# Design review: a nanobody against pseudouridine synthase

Target, pseudouridine synthase from Gammaproteobacteria: VYRIYDLVTYGNIIAGGTIDEPIKRHPVDRVKMAILPGGRDAVTHYNVKERFRDFTRVQAQLETGRTHQIRVHFSYIGHGLVGDQVYMNRVRFPAGASELLIETLRGFKRQALHAAK

Starting nanobody, numbered sequentially along the chain: QVQLVESGGGLVQAGGSLRLSCAASERTVSNYPMGWFRQAPGKEREFVAAIQAYNGNTDYADSVKGRFTISRDNNKNTISLQMNSLKPEDTAVYYCAAEARTRYGGGYDSIAHWGQGTQVTVSS

Structure prediction before any mutation:
Amino acid sequence: VYRIYDLVTYGNIIAGGTIDEPIKRHPVDRVKMAILPGGRDAVTHYNVKERFRDFTRVQAQLETGRTHQIRVHFSYIGHGLVGDQVYMNRVRFPAGASELLIETLRGFKRQALHAAK
Amino acid sequence: QVQLVESGGGLVQAGGSLRLSCAASERTVSNYPMGWFRQAPGKEREFVAAIQAYNGNTDYADSVKGRFTISRDNNKNTISLQMNSLKPEDTAVYYCAAEARTRYGGGYDSIAHWGQGTQVTVSS
């Protein structure tokens, strides 16, 4: 059994899938990991568990356990984790979001990431 | 750019069957996650069925499991929804959707594309 996580992402994910992209330390931003050729194997499977207007609850099954793997992989496919302040290269806030809502979302100190087993 | 056109909707008696089809404008059927959603009057759009890119694995809402089957035809560049044992509760506008991913900032921007919808009405 792979290590399994429940998480919440920004945006709508239509269907589950697999993210099979290698991960290594970001060449410019030392606090980040990146998907780049020559990185270490990293494979994340995921299924959609619940769909909300502007968010998706996802169950991820990790074949590998690379540093920041879930965060990097989901950011890579455009569905970054709610509360992730490191890999928010592009955050899609709900249309008409108030400044208070946006600041609340940016103020999360922990990613919406929870080990399920 | 992905364009999606649904067809096959109509009026059917309870217990009957319909087959919906969704034509894609590009070679998108195997390359993008795709699915069917529906919206009844006065309700939020809800998930019906999805099919994963490449491997073709499927997922269904609990309310339609065992009655509906999503499939794809790469030769025709279509996905379909076979709807059996239809109930009045299945009455809705059915939408085809695809998730296109466009490169952005060292990764992807994910954008959902929707068809215009096709009406399914199930009479008792």
């Amino acid at each position: 059994v792979y290590r399994i996580y429940d998480l919440v992402t920004y945006g709508n994910i239509i269907a589950g899938g697999t993210i099979d992209e290698p991960i290594k330390r970001h060449p410019v931003d030392r606090v980040k990991m990146a998907i780049l050729p020559g990185g270490r194997d990293a494979v994340t499977h995921y299924n959609v568990k619940e769909r909300f207007r502007d968010f998706t609850r996802v169950q991820a099954q990790l074949e590998t356990g690379r540093t920041h793997q879930i965060r990097v992989h989901f950011s890579y496919i455009g569905h970054g984790l709610v509360g992730d302040q490191v890999y928010m290269n592009r955050v899609r806030f709900p249309a008409g979001a108030s400044e208070l809502l946006i600041e609340t979302l940016r103020g999360f100190k922990r990613q919406a990431l929870h080990a399920a087993k | 750019q992905v364009q999606l056109v649904e067809s096959g909707g109509g009026l059917v008696q309870a217990g009957g069957s319909l087959r919906l089809s969704c034509a894609a404008s590009e070679r998108t059927v195997s390359n993008y996650p795709m699915g069917w959603f529906r919206q009844a009057p006065g309700k939020e759009r809800e998930f019906v069925a999805a099919i994963q890119a490449y491997n073709g694995n499927t997922d269904y809402a609990d309310s339609v499991k065992g009655r509906f089957t999503i499939s794809r035809d790469n030769n025709k560049n279509t996905i379909s929804l076979q709807m059996n044992s239809l109930k009045p509760e299945d009455t809705a506008v059915y939408y085809c959707a695809a998730e296109a991913r466009t490169r952005y900032g060292g990764g992807y921007d994910s954008i959902a594309h929707w068809g215009q919808g096709t009406q399914v009405t199930v009479s008792s």

All structures and outcomes described here were computed rather than measured.

## 1. G to P at position 35

After replacement of G with P at position 35, the binder was predicted to show a large loss in affinity relative to the starting design. G35, in CDR1, had only grazed the target's I14, and the proline variant could not be placed on the target with confidence. Proline adds bulk and restricts the backbone, either of which may have been unwelcome here.

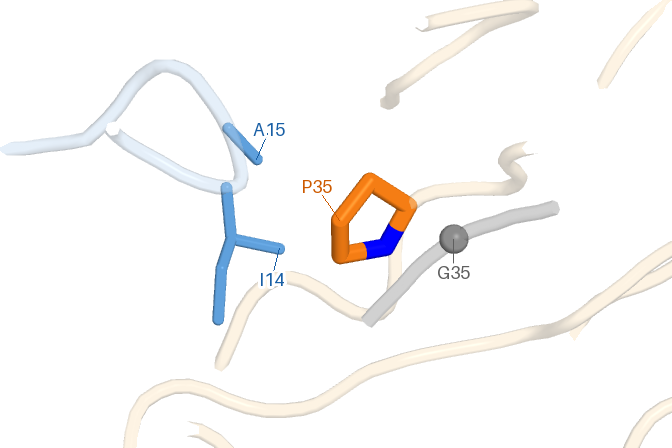
G to P at position 35, with the old residue in gray, the new one in orange and target residues I14 and A15 in blue. Dashes in these pictures mark polar contacts in a single prediction; a bond that most other predictions lack is treated as absent in the text.

## 2. G to S at position 35

The modelled interface after G to S at position 35 was less stable than the starting one. Serine packed against the target's I14 and hydrogen-bonded to its backbone, while the binder's Q52 gained contact with the target's G17. These added contacts did not explain the loss, and glycine stayed.

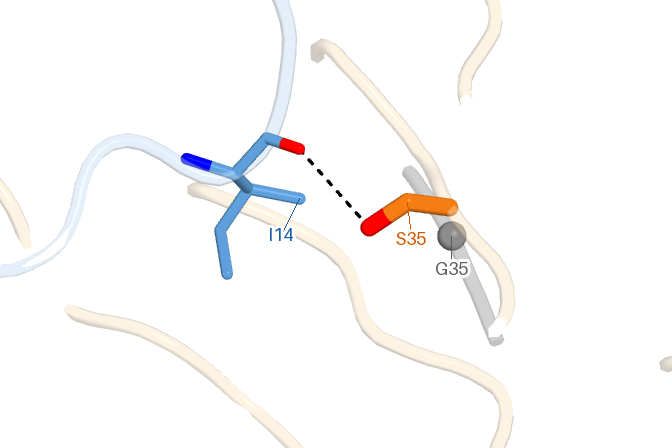
G to S at position 35, beside target residue I14.

## 3. Positions 34, 99, 101 and 105

This trial combined M to R at position 34, E to V at 99, R to K at 101 and G to D at 105. Against the best design so far, the variant lost heavily on predicted affinity, and no reliable binding pose emerged.

In CDR3, E99 had hydrogen-bonded to the target's I14 backbone and H79, while R101 had bonded to the target's Y46 and rested on I77. The binder's M34 and G105 had made little or no steady contact. Valine cannot form side-chain hydrogen bonds, which made it a suspect, but no replacement was isolated.

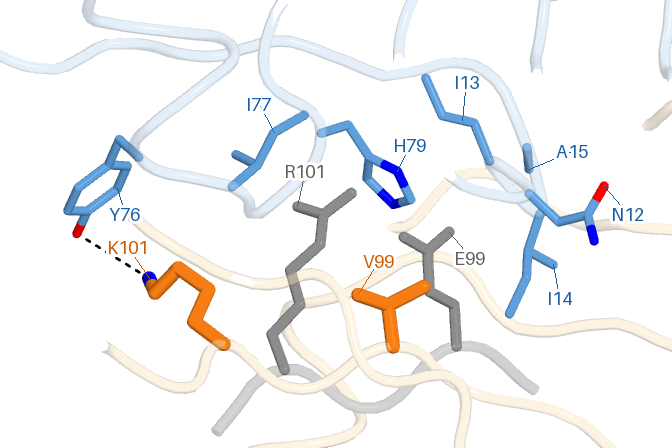
E to V at position 99 and R to K at 101, with target residues including I14, I77 and H79.

## 4. Positions 52, 98, 104 and 106

With Q to E at position 52, A to S at 98, Y to W at 104 and G to L at 106, predicted binding suffered. Position 52, in CDR2, still lay against the target's G16, and position 98 still brushed its I14. W104 traded tyrosine's packing on the target's R90 for a backbone hydrogen bond to S75, and L106 made no steady contact.

The pose also shifted. The binder's A50 gained contact with the target's I14, but R101 lost its bond to the target's Y46, and Y108 lost both backbone pairing and packing with the target's Y76. That loosening of CDR3 may have caused the decline, and the set was dropped.

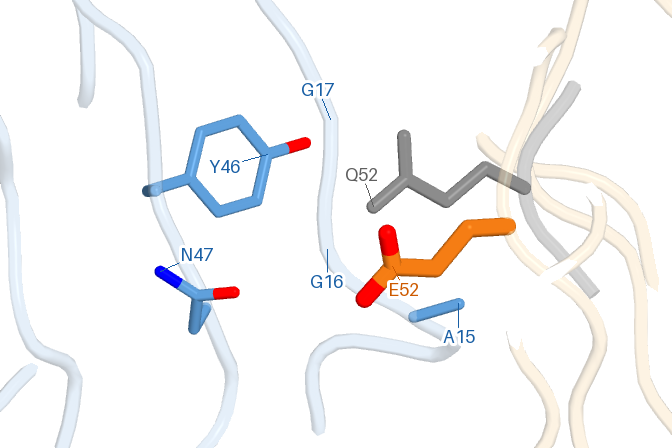
Q to E at position 52, near target residues A15, G16, G17, Y46 and N47.

## 5. Positions 52, 59, 97 and 108

The variant with Q to W at position 52, D to Q at 59, A to S at 97 and Y to N at 108, set against the best design so far, was predicted to be a much weaker binder. Its placement was uncertain.

The binder's Y108 had paired its backbone with the target's Y76 and G78 while packing on Y76 and I77, whereas D59 and A97 had only skimmed the target. Losing that aromatic ring, or crowding the target's G16 with tryptophan, could have been responsible.

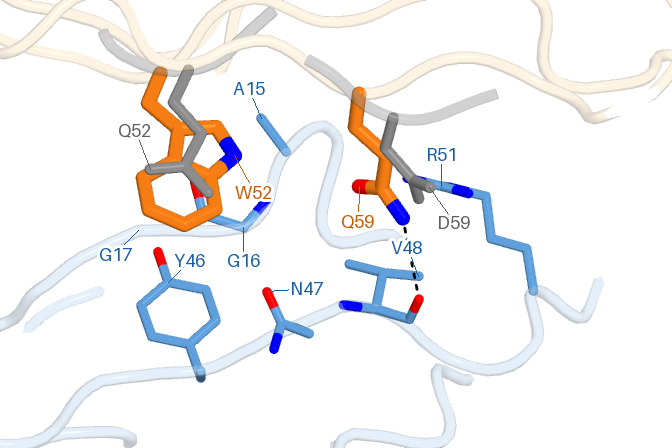
Q to W at position 52 and D to Q at 59, with target residues including G16, N47, V48 and R51.

## 6. S to L at position 110

After S to L at position 110, the binder was expected to lose affinity relative to the best design so far. S110, in CDR3, had both touched and hydrogen-bonded to the target's H79. Leucine is larger and has no hydroxyl, which may explain why no dependable complex was modelled.

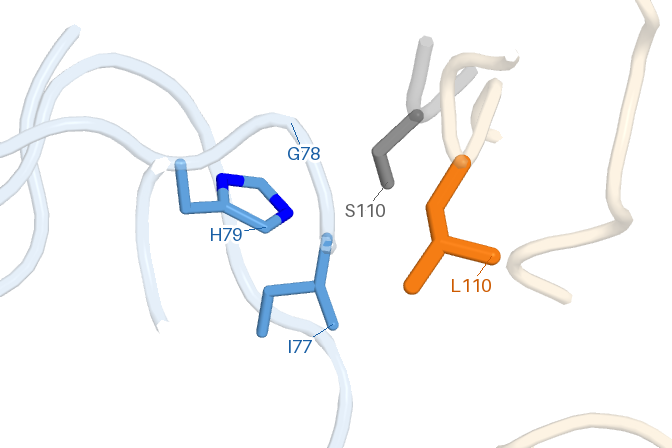
S to L at position 110, laid onto the earlier design's pose beside target residues I77, G78 and H79.

## 7. G to T at position 35

The interface after G to T at position 35 was predicted to be far less stable than with glycine. Light contact with the target's I14 gave way to an unresolved pose. Serine had cost less than either branched threonine or cyclic proline, suggesting that this position had very little spare room.

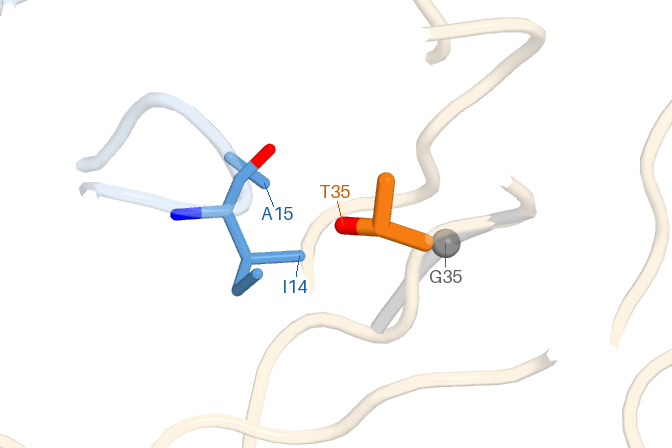
G to T at position 35, superimposed on the earlier design's pose near target residues I14 and A15.

## 8. Positions 52, 101, 104 and 109

The replacements were Q to L at position 52, R to V at 101, Y to Q at 104 and D to E at 109. Against the best design so far, the variant lost by a wide margin on computed affinity.

The original residues had engaged the target at G16, Y46, I77, R90 and R92, the last through a salt bridge from the binder's D109. Glutamate kept that charge, while valine removed the reach and hydrogen bonding of R101. With simultaneous changes and no trustworthy pose, the cause remained open.

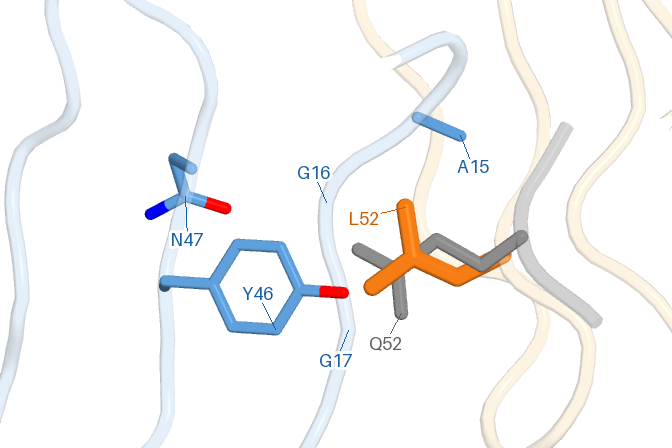
Q to L at position 52, with target residues A15, G16, G17, Y46 and N47.

## 9. S to T at position 110

With S to T at position 110, modelled binding suffered. Threonine retained a hydroxyl like the one serine had offered the target's H79, yet the variant found no convincing pose. A hydroxyl alone was apparently insufficient, perhaps because the extra methyl group crowded the contact.

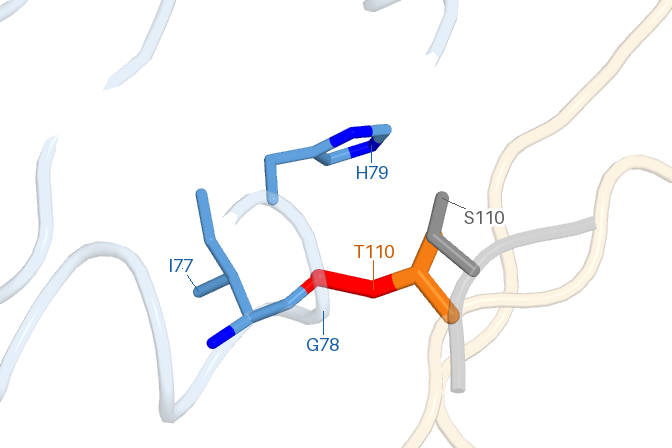
S to T at position 110, beside target residues I77, G78 and H79.

## 10. Positions 31, 53, 109 and 110

The variant with N to D at position 31, A to G at 53, D to Q at 109 and S to L at 110 was a weaker predicted binder than the best design so far. It could not be positioned reliably.

The binder's N31 and A53 had made no lasting contact. The other replacements removed the charge that paired with the target's R92 and the hydroxyl that met its H79. Leucine at 110 had already been unfavorable alone and may have been enough to explain the result.

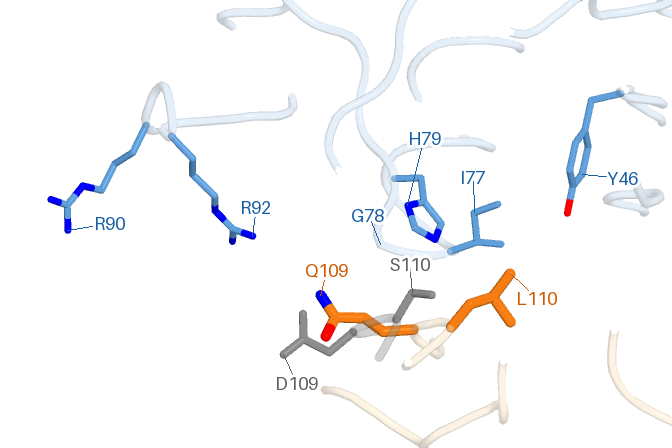
S to L at position 110 and D to Q at 109, with target residues including H79, R90 and R92.

## 11. D to W at position 109

After D to W at position 109, the binder showed a computed loss in affinity relative to the best design so far. The salt bridge to the target's R92 gave way to packing across V91, R92, F93 and P94, and the binder's neighboring Y108 lost its backbone bond to the target's Y76. The broader contact apparently did not repay the polar interactions it displaced.

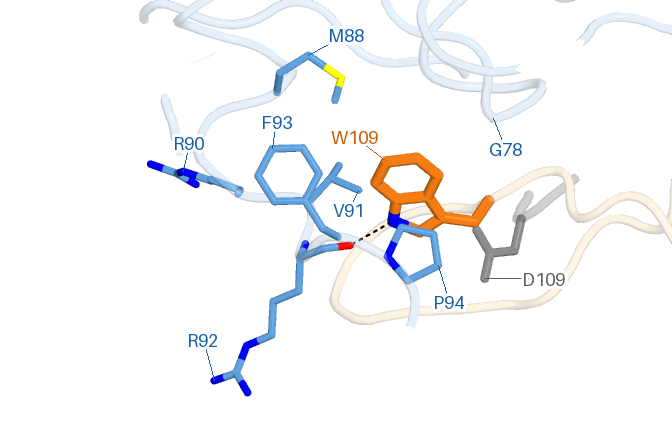
D to W at position 109, with target residues including V91, R92, F93 and P94.

## 12. S to R at position 110

The predicted interface after S to R at position 110 was less stable than with serine. No well-defined arrangement replaced the close contact with the target's H79. Hydrophobic, hydroxyl-bearing and charged replacements had now all fared worse, and their shared feature, greater size, was the simplest explanation.

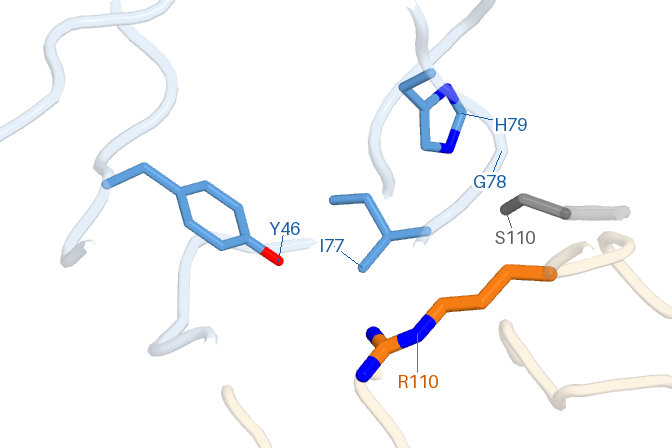
S to R at position 110, near target residues Y46, I77, G78 and H79.

## 13. Q to L at position 52

Against the best design so far, still the starting sequence, the variant with Q to L at position 52 lost heavily on predicted affinity. Glutamine had rested on the target's G16, whereas leucine left the pose in doubt. This target loop may suit a slender side chain with a polar tip better than a branched hydrocarbon. The replacement could by itself have accounted for the loss in trial 8, although its companions there were not cleared.

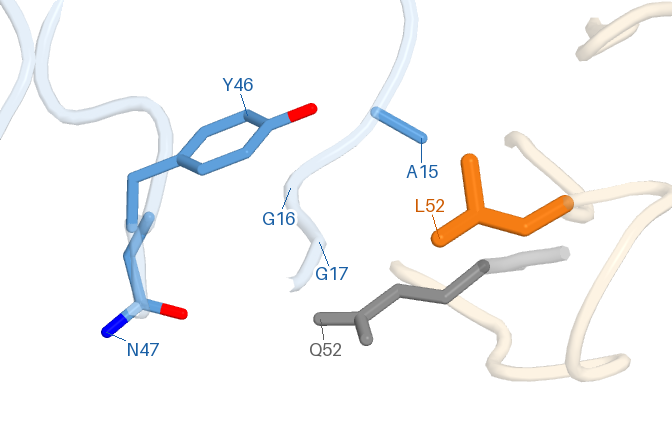
Q to L at position 52, facing target residues A15, G16, G17, Y46 and N47.

## 14. T to S at position 28

With T to S at position 28, predicted binding improved. Neither residue at this CDR1 position made steady contact with the target, so the contacts offered no explanation. S28 was carried forward into the new best design so far.

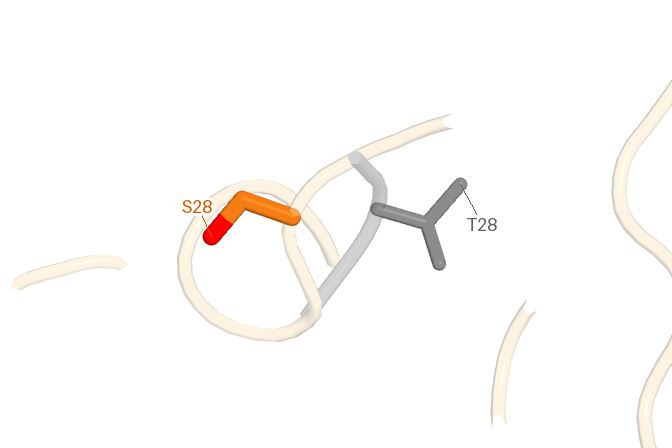
T to S at position 28, with no target residue near enough to be drawn.

## 15. A to I at position 112

The variant with A to I at position 112, set against the best design so far, was a stronger predicted binder. Alanine, late in CDR3, had scarcely reached the target's I14, while isoleucine packed against both I14 and N12. The larger hydrophobic side chain probably filled space beside I14.

Elsewhere, the binder's framework F37 gained packing on the target's I14, Q52 hydrogen-bonded to the target's N47, and D59 formed a salt bridge with the target's R51. The bridge from D109 to the target's R92 disappeared. The benefit may therefore have involved the wider interface, and I112 was kept.

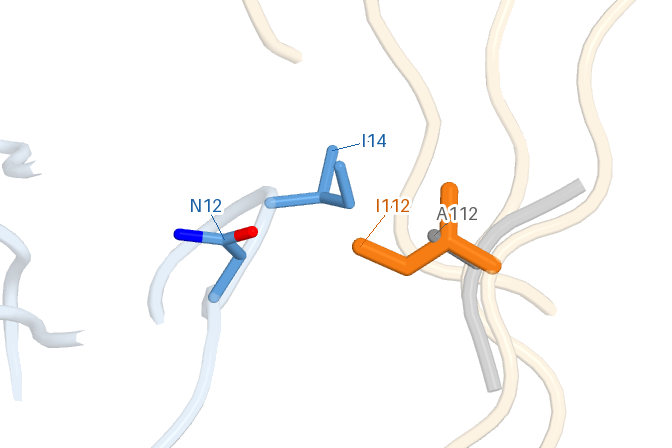
A to I at position 112, beside target residues N12 and I14.

## 16. I to L at position 51

After I to L at position 51, the binder was predicted to lose affinity relative to the design carrying S28 and I112. Both residues made only glancing contact with the target's A15, but the adjacent binder residue Q52 lost its hydrogen bond to the target's N47. Isoleucine may have helped hold CDR2 in position, and it was retained.

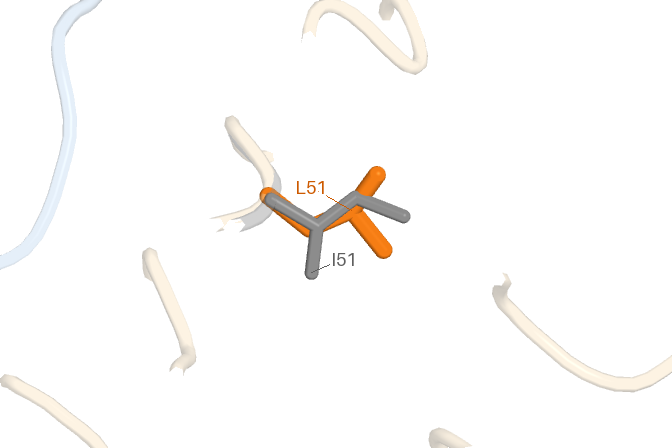
I to L at position 51, with no target residue close enough to be shown.

## 17. Positions 31, 57, 99 and 106

This trial combined N to S at position 31, N to K at 57, E to Q at 99 and G to D at 106. Against the best design so far, the variant won on predicted affinity, and all four replacements were kept.

In CDR2, K57 hydrogen-bonded to the target's N47, where the shorter asparagine had made no steady contact. Q99 preserved glutamate's packing and backbone bond at the target's I14, lost the bond to H79 and added one to the backbone of N12. An amide can donate as well as accept hydrogen bonds, which may suit this stretch of backbone. The binder's S31 remained out of steady contact, D106 still only brushed the target's Y76, and R101 lost its bond to the target's Y46. No single replacement could be credited.

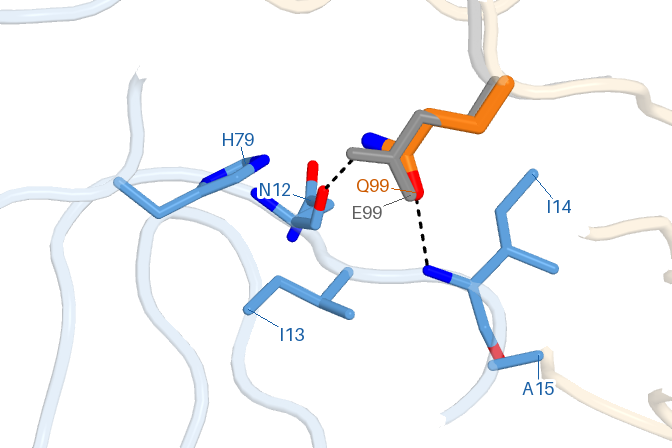
E to Q at position 99, with target residues N12, I13, I14, A15 and H79.

## The best design and what the predictions favored

The design from trial 17 was the best overall, with a confidently modelled interface and far better predicted binding than the start. It carried S28, S31, K57, Q99, D106 and I112.

Final sequence: QVQLVESGGGLVQAGGSLRLSCAASERSVSSYPMGWFRQAPGKEREFVAAIQAYNGKTDYADSVKGRFTISRDNNKNTISLQMNSLKPEDTAVYYCAAQARTRYGDGYDSIIHWGQGTQVTVSS

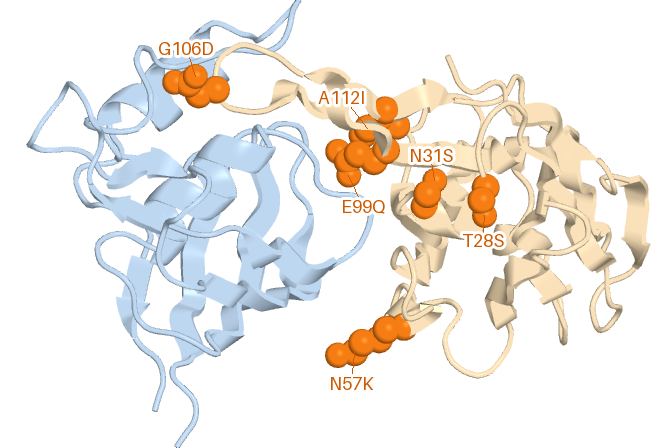
The whole final complex, with the target in pale blue, the binder in pale orange and side chains that differ from the start as orange spheres.

The predictions favored a binder that surrounded the target's I14 with hydrophobic side chains, here F37, A50 and I112, while a polar residue at 99 hydrogen-bonded to that loop's backbone. At the target's N47 and R51 they favored polar and charged partners: Q52 and K57 bonded to N47, and acidic D59 paired with R51, against which aromatic F47 also packed. Along the target's Y76 to H79 segment, the favored interface used aromatic Y108 for packing and backbone pairing, long R101 to reach I77, and small, hydroxyl-bearing S110 to meet H79.

The predictions disfavored every tested enlargement of the binder's G35 and S110, along with leucine at 51 or 52 and tryptophan at 109. The starting bonds to the target's R92 and Y46 appeared dispensable, since the best design lacked both. Among single replacements, added bulk was favored only at position 112, beside the target's I14, and extra contact elsewhere was no guarantee of better predicted binding.